# Nanobody substitutions against a Lactobacillus YbhB/YbcL protein

The target is a YbhB/YbcL family Raf kinase inhibitor-like protein from Lactobacillus.

Target sequence: MKIEVPTMNGYLFDRYGKFAPADQKIEGKPSRSFPIFVSDVPKDAKALAVYFHDYDSVPVCGFTWIHWLAANLPVKDIPADISQYHQNIDFVQGYNSNISKFLPKDSRPVLGYTGPMPPDKTHNYSLTVYALDHELELKDGYYLNFPLTKVGLYLENSIV

Starting nanobody, numbered sequentially along the chain: DVQLQASGGGSVQAGGSLRLSCVASQNTSDFYSMGWYRQVPGSQRERVALILNDEEYYAGSVEGRFTISRDNAKNSIYLQMNNLKPEDSAVYYCRASDNQEYWGQGTQVTVSS

A model of the two together, with the target as the first chain:
């Protein structure tokens, strides 16, 4: 399985992050999820799961920042803005790090995609996509600590 | 099943142009995504251009030089390739996707310096 996101020289396009237009933000947070292009998919894959996070946040705040959790996505190209507009696809999203009790209560939105907003410098982000042999028993608002069963797993890490 | 027929490859000098065509055996509006990939021997296939939900996405190496288009009346997609470079030499494959992915047989593009 091959995974790709649209980038220019390893940088995520402005519309998916800090420099997004105001109409693509919710409470000042970038809300338009990037597309994920998926090819050469394992024949036995039944669902995709997505984990998008910032490792370079560890020196800033002491932990990795979760920007997007999604699961039970169809095993095909993932369109842009699916986090806000499901496009008749039945999938679930987990909490991003805006849910943290260590943040001001006005840190919204907490569900689905919240785009990169590095406070100090360019950060490196990791995107992991799991190809799963069955759908997970999850609901909206799940946490990263969900149990993960894998068969024919393909892991793709992209630094943005 | 779904069949994709790619054509329009050939040899051209650097700075030249080619137009690739891909004809599908069904209405191209039925696909979730359609696009062009390319492969050099010994490497993985790489995305060149893709239409997904009526949005066009290009590889950085071809941005501003290549244009993907779709004509649903002809069940076809096209790749207009301008200002060709030797590094664009590859086999170009048409791809379509719905609940599964379909690949064309490929067409060779050779750009000489």

All structures and binding effects here are computed, and none has been tested experimentally.

## S33I

Ser33, in the nanobody's CDR1, hydrogen-bonds to the target's Asp77. With isoleucine there, the variant is predicted to bind far worse than the starting sequence, and no reliable complex emerges. Isoleucine has no hydroxyl to offer the aspartate, and its bulk may crowd the site.

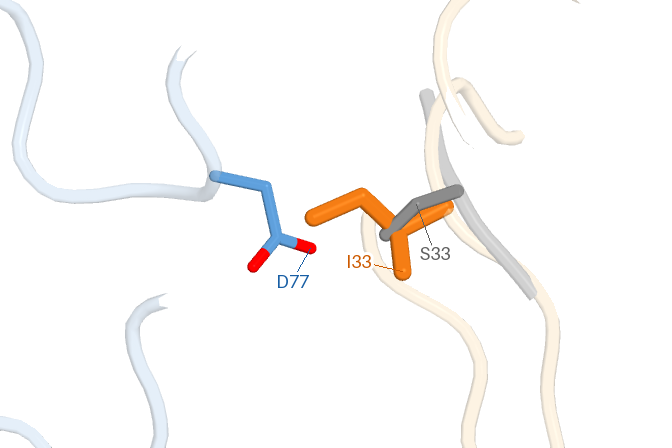
S33I overlaid on the parent's pose near Asp77, with the old side chain gray, the new one orange and target residues blue. Each close-up shows one of several predicted models, with close polar atoms joined by dashes; the text goes by what most predictions agree on, which may be fewer bonds.

## S33N + N53Y

This variant replaces Ser33 along with CDR2's Asn53, which rests against the target's Pro79 and hydrogen-bonds to its Gln87. It underperforms badly in silico, with no dependable binding geometry. Asparagine can still donate a hydrogen bond, but both replacements are larger, and either might fit poorly.

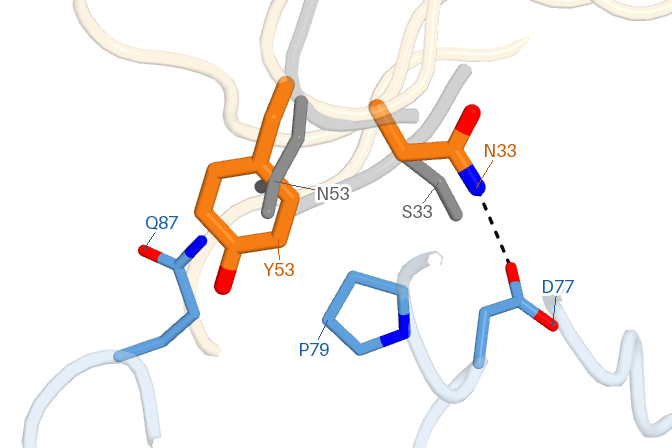
S33N and N53Y with the target's Asp77, Pro79 and Gln87.

## D98L

Asp98, in CDR3, only grazes the target's Lys76. The predicted effect of leucine is positive, and this variant becomes the parent sequence. Leu98 hydrogen-bonds to Lys76 through its own backbone. Since any residue has a backbone, the side chain may act indirectly, by changing how the loop sits.

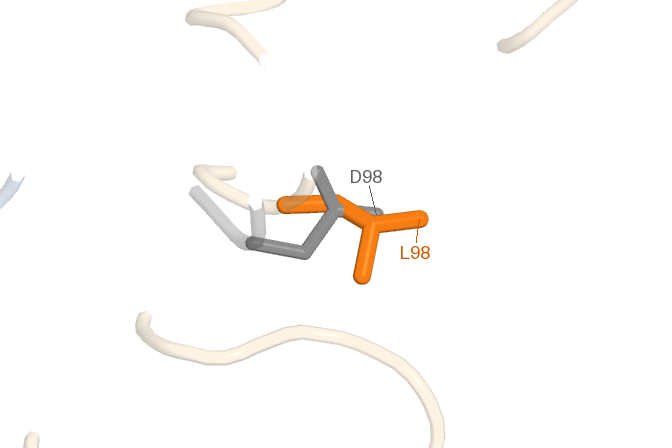
D98L, with no target residue close enough to be drawn.

## Y32E + E101W

CDR1's Tyr32 lies against the target's Lys76, Asp77 and Pro79 and hydrogen-bonds to the Asp77 backbone. CDR3's Glu101 contacts the target's Ser39 and hydrogen-bonds to the backbone of Asp40 and Val41, despite sharing Asp40's charge.

Replacing both is expected to hurt severely, and the complex becomes too uncertain to read. The pair gives up a broad aromatic surface and a hydrogen-bond acceptor, and either loss could be responsible.

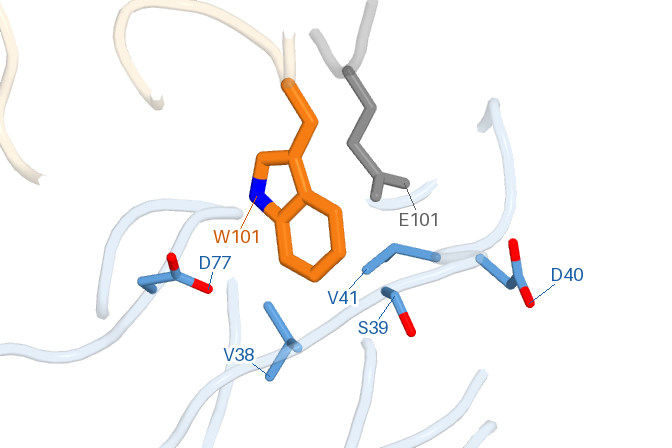
E101W with the target's Val38, Ser39, Asp40, Val41 and Asp77.

## S33I + L50Y

Isoleucine again replaces Ser33, the partner of the target's Asp77, while tyrosine replaces CDR2's Leu50, which leans on the target's Phe37. Predicted binding is much worse than the parent's, with no credible docking arrangement. S33I was already damaging alone, so this says little about tyrosine at position 50.

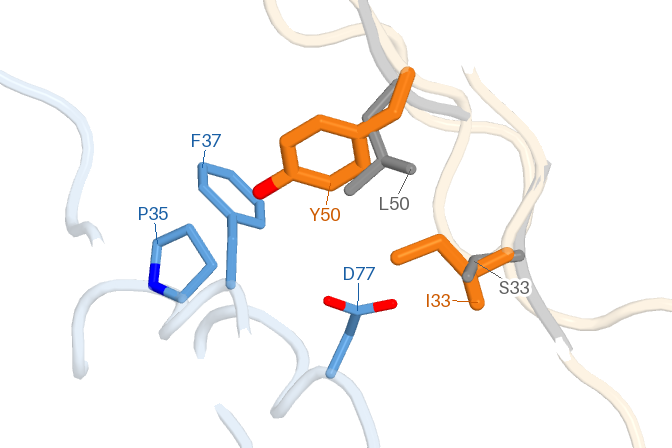
S33I and L50Y overlaid on the parent's pose, near the target's Pro35, Phe37 and Asp77.

## E55S

Glu55, in CDR2, forms a salt bridge with the target's Arg32. Serine has a strongly negative predicted effect, leaving the nanobody without a well-defined position. Being short and neutral, serine cannot replace the ion pair, which suggests that this bridge helps anchor the interface.

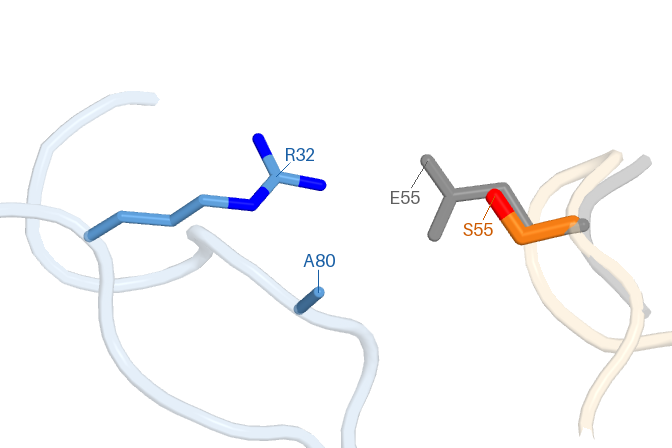
E55S overlaid on the parent's pose, near the target's Arg32 and Ala80.

## S33E + S97K

Ser33 bonds to the target's Asp77, while CDR3's Ser97 just brushes Lys76 and Asp77. With both made long and charged, the variant falls far behind the parent sequence in silico and yields no trustworthy complex. Glu33 would face the like-charged Asp77, and Lys97 could similarly repel Lys76, though their effects cannot be separated.

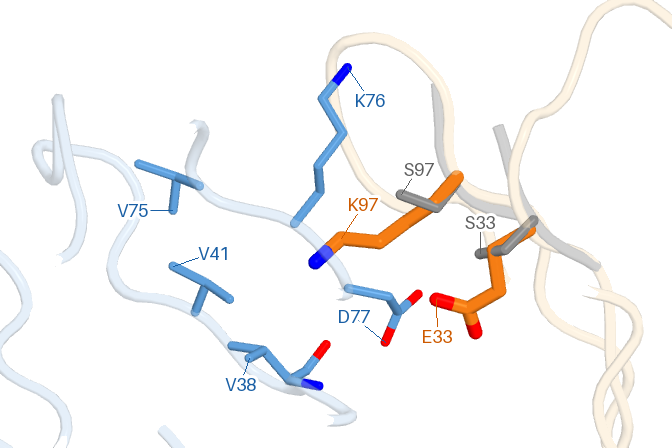
S33E and S97K overlaid on the parent's pose, near the target's Val38, Val41, Val75, Lys76 and Asp77.

## Y57I + L98E

CDR2's Tyr57 sits against the target's Pro35 and Phe37, and Leu98 makes its backbone bond to Lys76. This pair is predicted to bind much worse, and the placement of the nanobody is unresolved. Isoleucine may be a poor stand-in for a flat ring, while glutamate restores the negative charge that D98L removed.

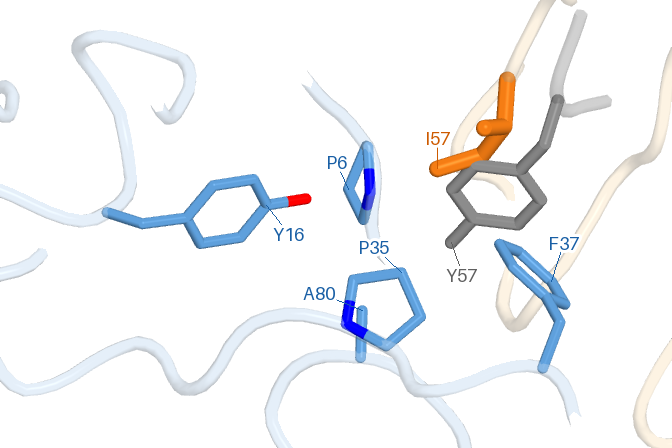
Y57I with the target's Pro6, Tyr16, Pro35, Phe37 and Ala80.

## L50M + Y57F + L98E + E101K

Leu50 and Tyr57 both contact the target's Phe37, Leu98 bonds to Lys76, and Glu101 bonds to the backbone of Asp40 and Val41. Changing all four is expected to hurt greatly, and no convincing complex forms.

Lysine might seem a good partner for Asp40, but it cannot accept backbone hydrogen bonds as glutamate can. That is one plausible cause, although the other substitutions remain suspects.

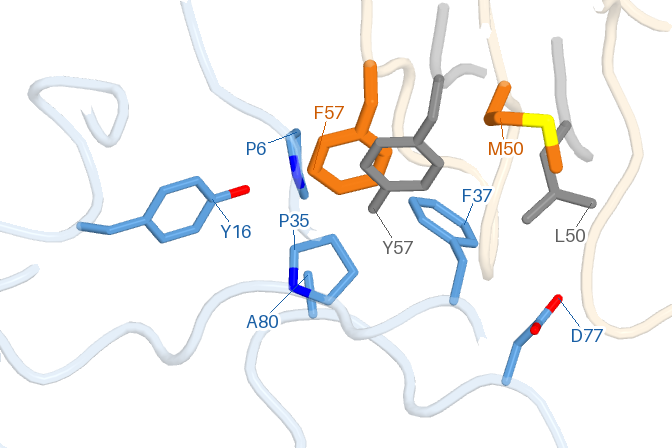
L50M and Y57F with the target's Pro6, Tyr16, Pro35, Phe37, Asp77 and Ala80.

## N53A + S97V + N99D + Q100R

Asn53 contacts the target's Pro79 and Gln87, Ser97 skims Lys76 and Asp77, and CDR3's Asn99 and Gln100 make no lasting target contact. The variant outperforms the parent sequence in silico, and all four substitutions are carried forward.

Ala53 keeps the Pro79 contact but gives up the Gln87 hydrogen bond. Val97 settles against Lys76, and the nanobody's Tyr32 now reaches the target's Ile89. Asp99 and Arg100 still lack steady contacts. Better nonpolar packing may explain the gain, but no single substitution can be credited.

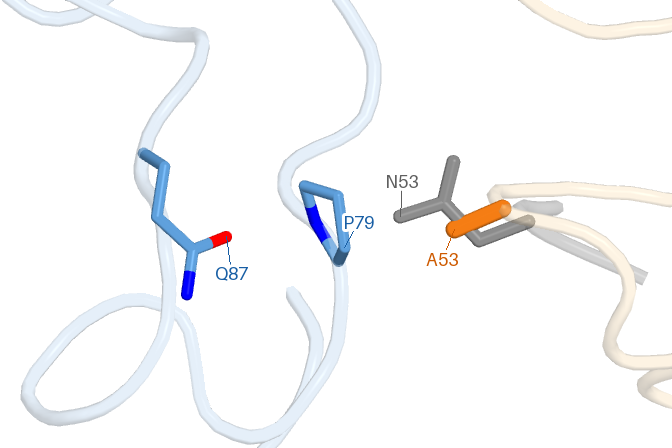
N53A with the target's Pro79 and Gln87.

## S33Y

Here tyrosine replaces Ser33, whose hydroxyl bonds to the target's Asp77. The predicted effect is sharply negative, with no reliable binding mode. Tyrosine has a hydroxyl too, but at the far end of a large ring, probably well beyond the spot that serine's occupies.

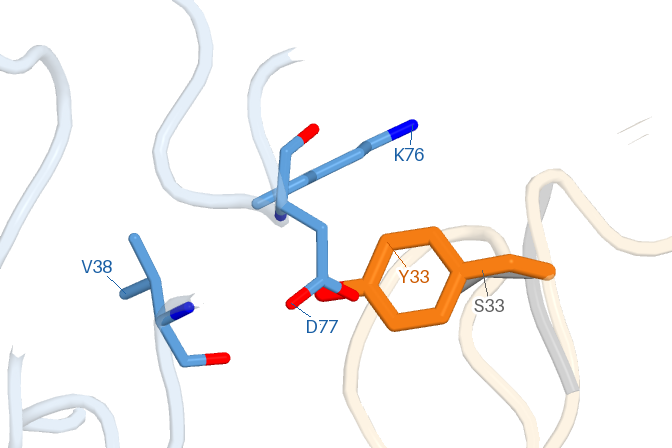
S33Y overlaid on the parent's pose, near the target's Val38, Lys76 and Asp77.

## Y32D + V97Y

In the parent sequence, Tyr32 covers the target's Lys76, Asp77 and Ile89 and bonds to the Asp77 backbone, while Val97 touches Lys76. The variant is predicted to bind worse.

Asp32 forms a salt bridge with Lys76 but loses tyrosine's other contacts. Tyr97 stays against Lys76 and hydrogen-bonds to the backbone of the target's Val75. Elsewhere, Leu98 loses its bond to Lys76, and the nanobody's Tyr37 leaves the target's Ser39. The new polar contacts apparently do not make up for these losses.

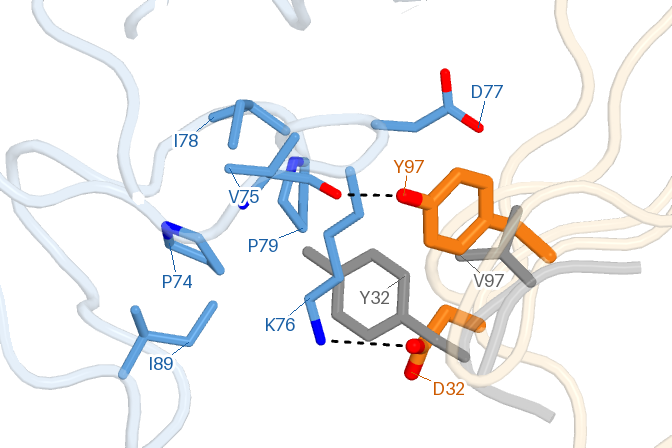
Y32D and V97Y with the target's Pro74 through Pro79 and Ile89.

## Y57R + L98I

Tyr57 lies on the target's Pro35 and Phe37, and Leu98 bonds through its backbone to Lys76. This combination underperforms by a wide margin in silico, leaving the complex poorly defined. A charged arginine seems ill suited to that nonpolar patch, although isoleucine's branching could also disturb CDR3.

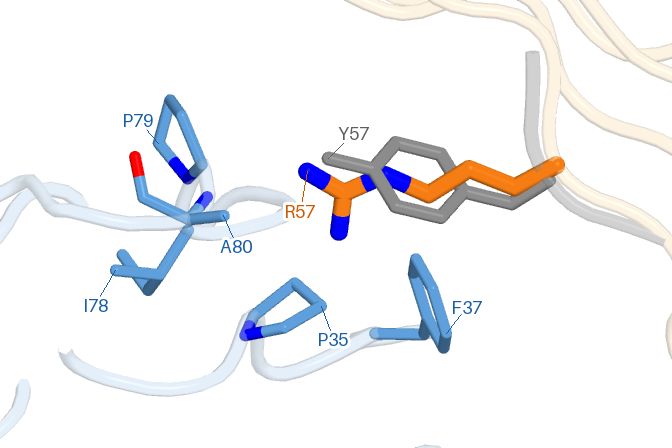
Y57R overlaid on the parent's pose, near the target's Pro35, Phe37, Ile78, Pro79 and Ala80.

## E101V

Glu101 touches the target's Ser39 and bonds to the backbone of Asp40 and Val41, close to Asp40's negative charge. Valine is expected to hurt substantially.

Val101 makes no steady contact, and the losses spread: the nanobody's Tyr32 and Ser33 lose contacts with Asp77, and its Tyr37 with Ser39. Glutamate's hydrogen bonds seem to outweigh any repulsion and may hold the wider interface in place.

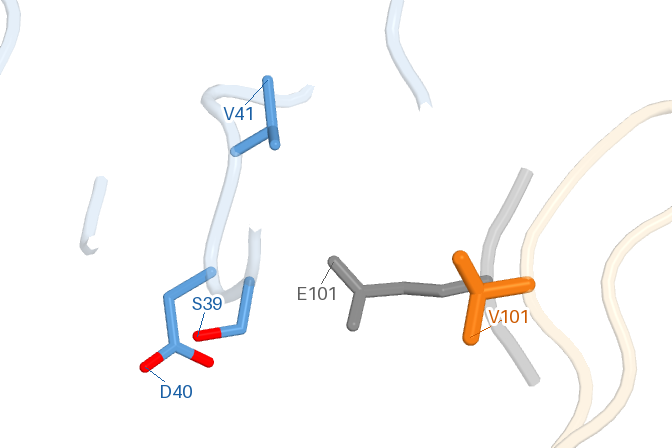
E101V with the target's Ser39, Asp40 and Val41.

## Y32T + V97E

Tyr32 spans the target's Lys76, Asp77 and Ile89, and Val97 adjoins Lys76. Replacing them with threonine and glutamate gives far worse predicted binding.

Thr32 barely reaches Lys76. Glu97 contacts Lys76 and Asp77 and bonds to the latter's backbone, but brings two negative charges together. Ser33 also presses closer to Asp77. The missing ring and the repulsion could both contribute.

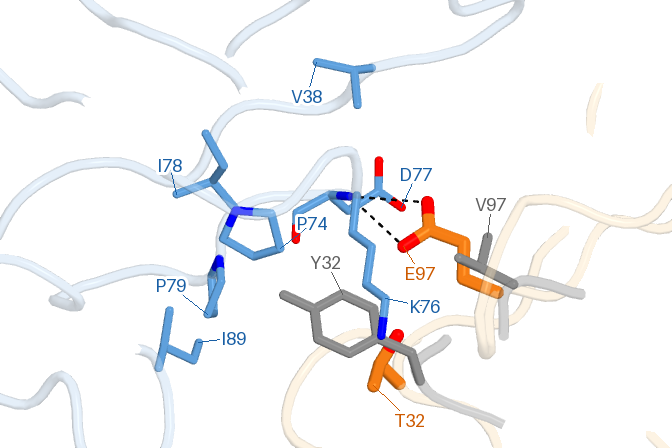
Y32T and V97E with the target's Val38, Pro74, Lys76 through Pro79 and Ile89.

## T28V + E56I

Neither CDR1's Thr28 nor CDR2's Glu56 makes a persistent contact with the target. The variant is predicted to bind better and becomes the parent sequence. Val28 and Ile56 form no steady contacts either, and the nanobody's Tyr37 loses its contact with the target's Ser39. The contacts do not explain this improvement.

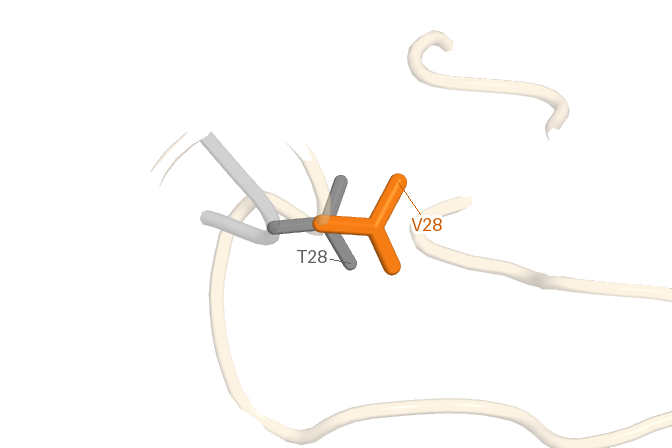
T28V, with no target residue close enough to be drawn.

## S33T

Threonine adds just a methyl group to Ser33, the hydrogen-bond partner of the target's Asp77. The variant underperforms heavily in silico, with no dependable complex. Since the hydroxyl is retained, the likely problem is space or geometry, consistent with every larger residue tried here.

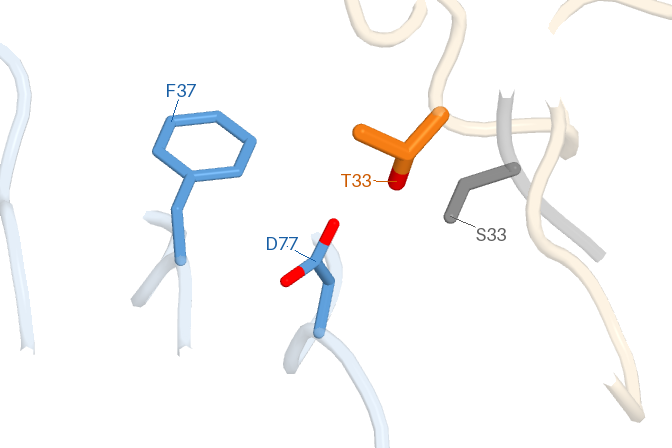
S33T overlaid on the parent's pose, near the target's Phe37 and Asp77.

## The final design and what the target favors

The best design carries T28V + N53A + E56I + S97V + D98L + N99D + Q100R. It is predicted to bind far better than the starting sequence, with moderate confidence in the modeled interface.

Final sequence: DVQLQASGGGSVQAGGSLRLSCVASQNVSDFYSMGWYRQVPGSQRERVALILADEIYYAGSVEGRFTISRDNAKNSIYLQMNNLKPEDSAVYYCRAVLDREYWGQGTQVTVSS

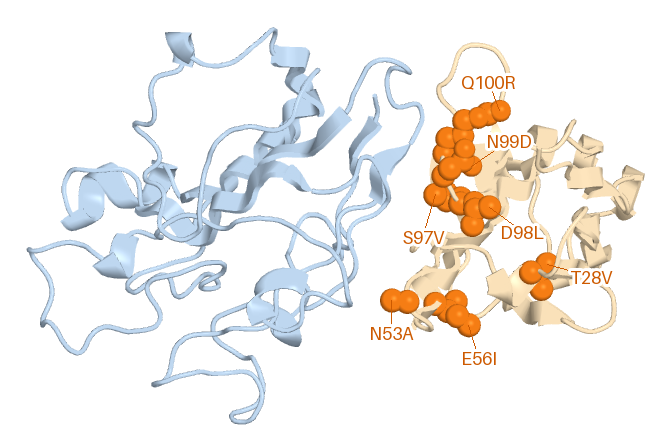
The final complex, with the target pale blue, the nanobody pale orange and the substituted side chains as orange spheres.

The predictions most clearly favor keeping three polar nanobody residues, each tested alone: a small serine at 33 for the target's Asp77, glutamate at 55 for Arg32, and glutamate at 101 for the backbone of Asp40 and Val41. The modeled interface also uses the nanobody's Arg45, Arg47 and Arg95, which pair with the target's Asp40, Glu4 and Asp77, respectively, but were never varied.

Around the target's Pro35, Phe37 and Pro79, the predictions favor retaining the nonpolar surface of Leu50, Leu52 and Tyr57, with Tyr32 covering the Lys76 region. That evidence is weaker, since Leu52 was never changed and the others only in combination. Gains came at the margins, with leucine at 98 and with groups of substitutions that included alanine at 53 and valine at 97.

The models argue against enlarging position 33, trading away the rings at 32 and 57, or removing Glu101 just because it sits near another acid.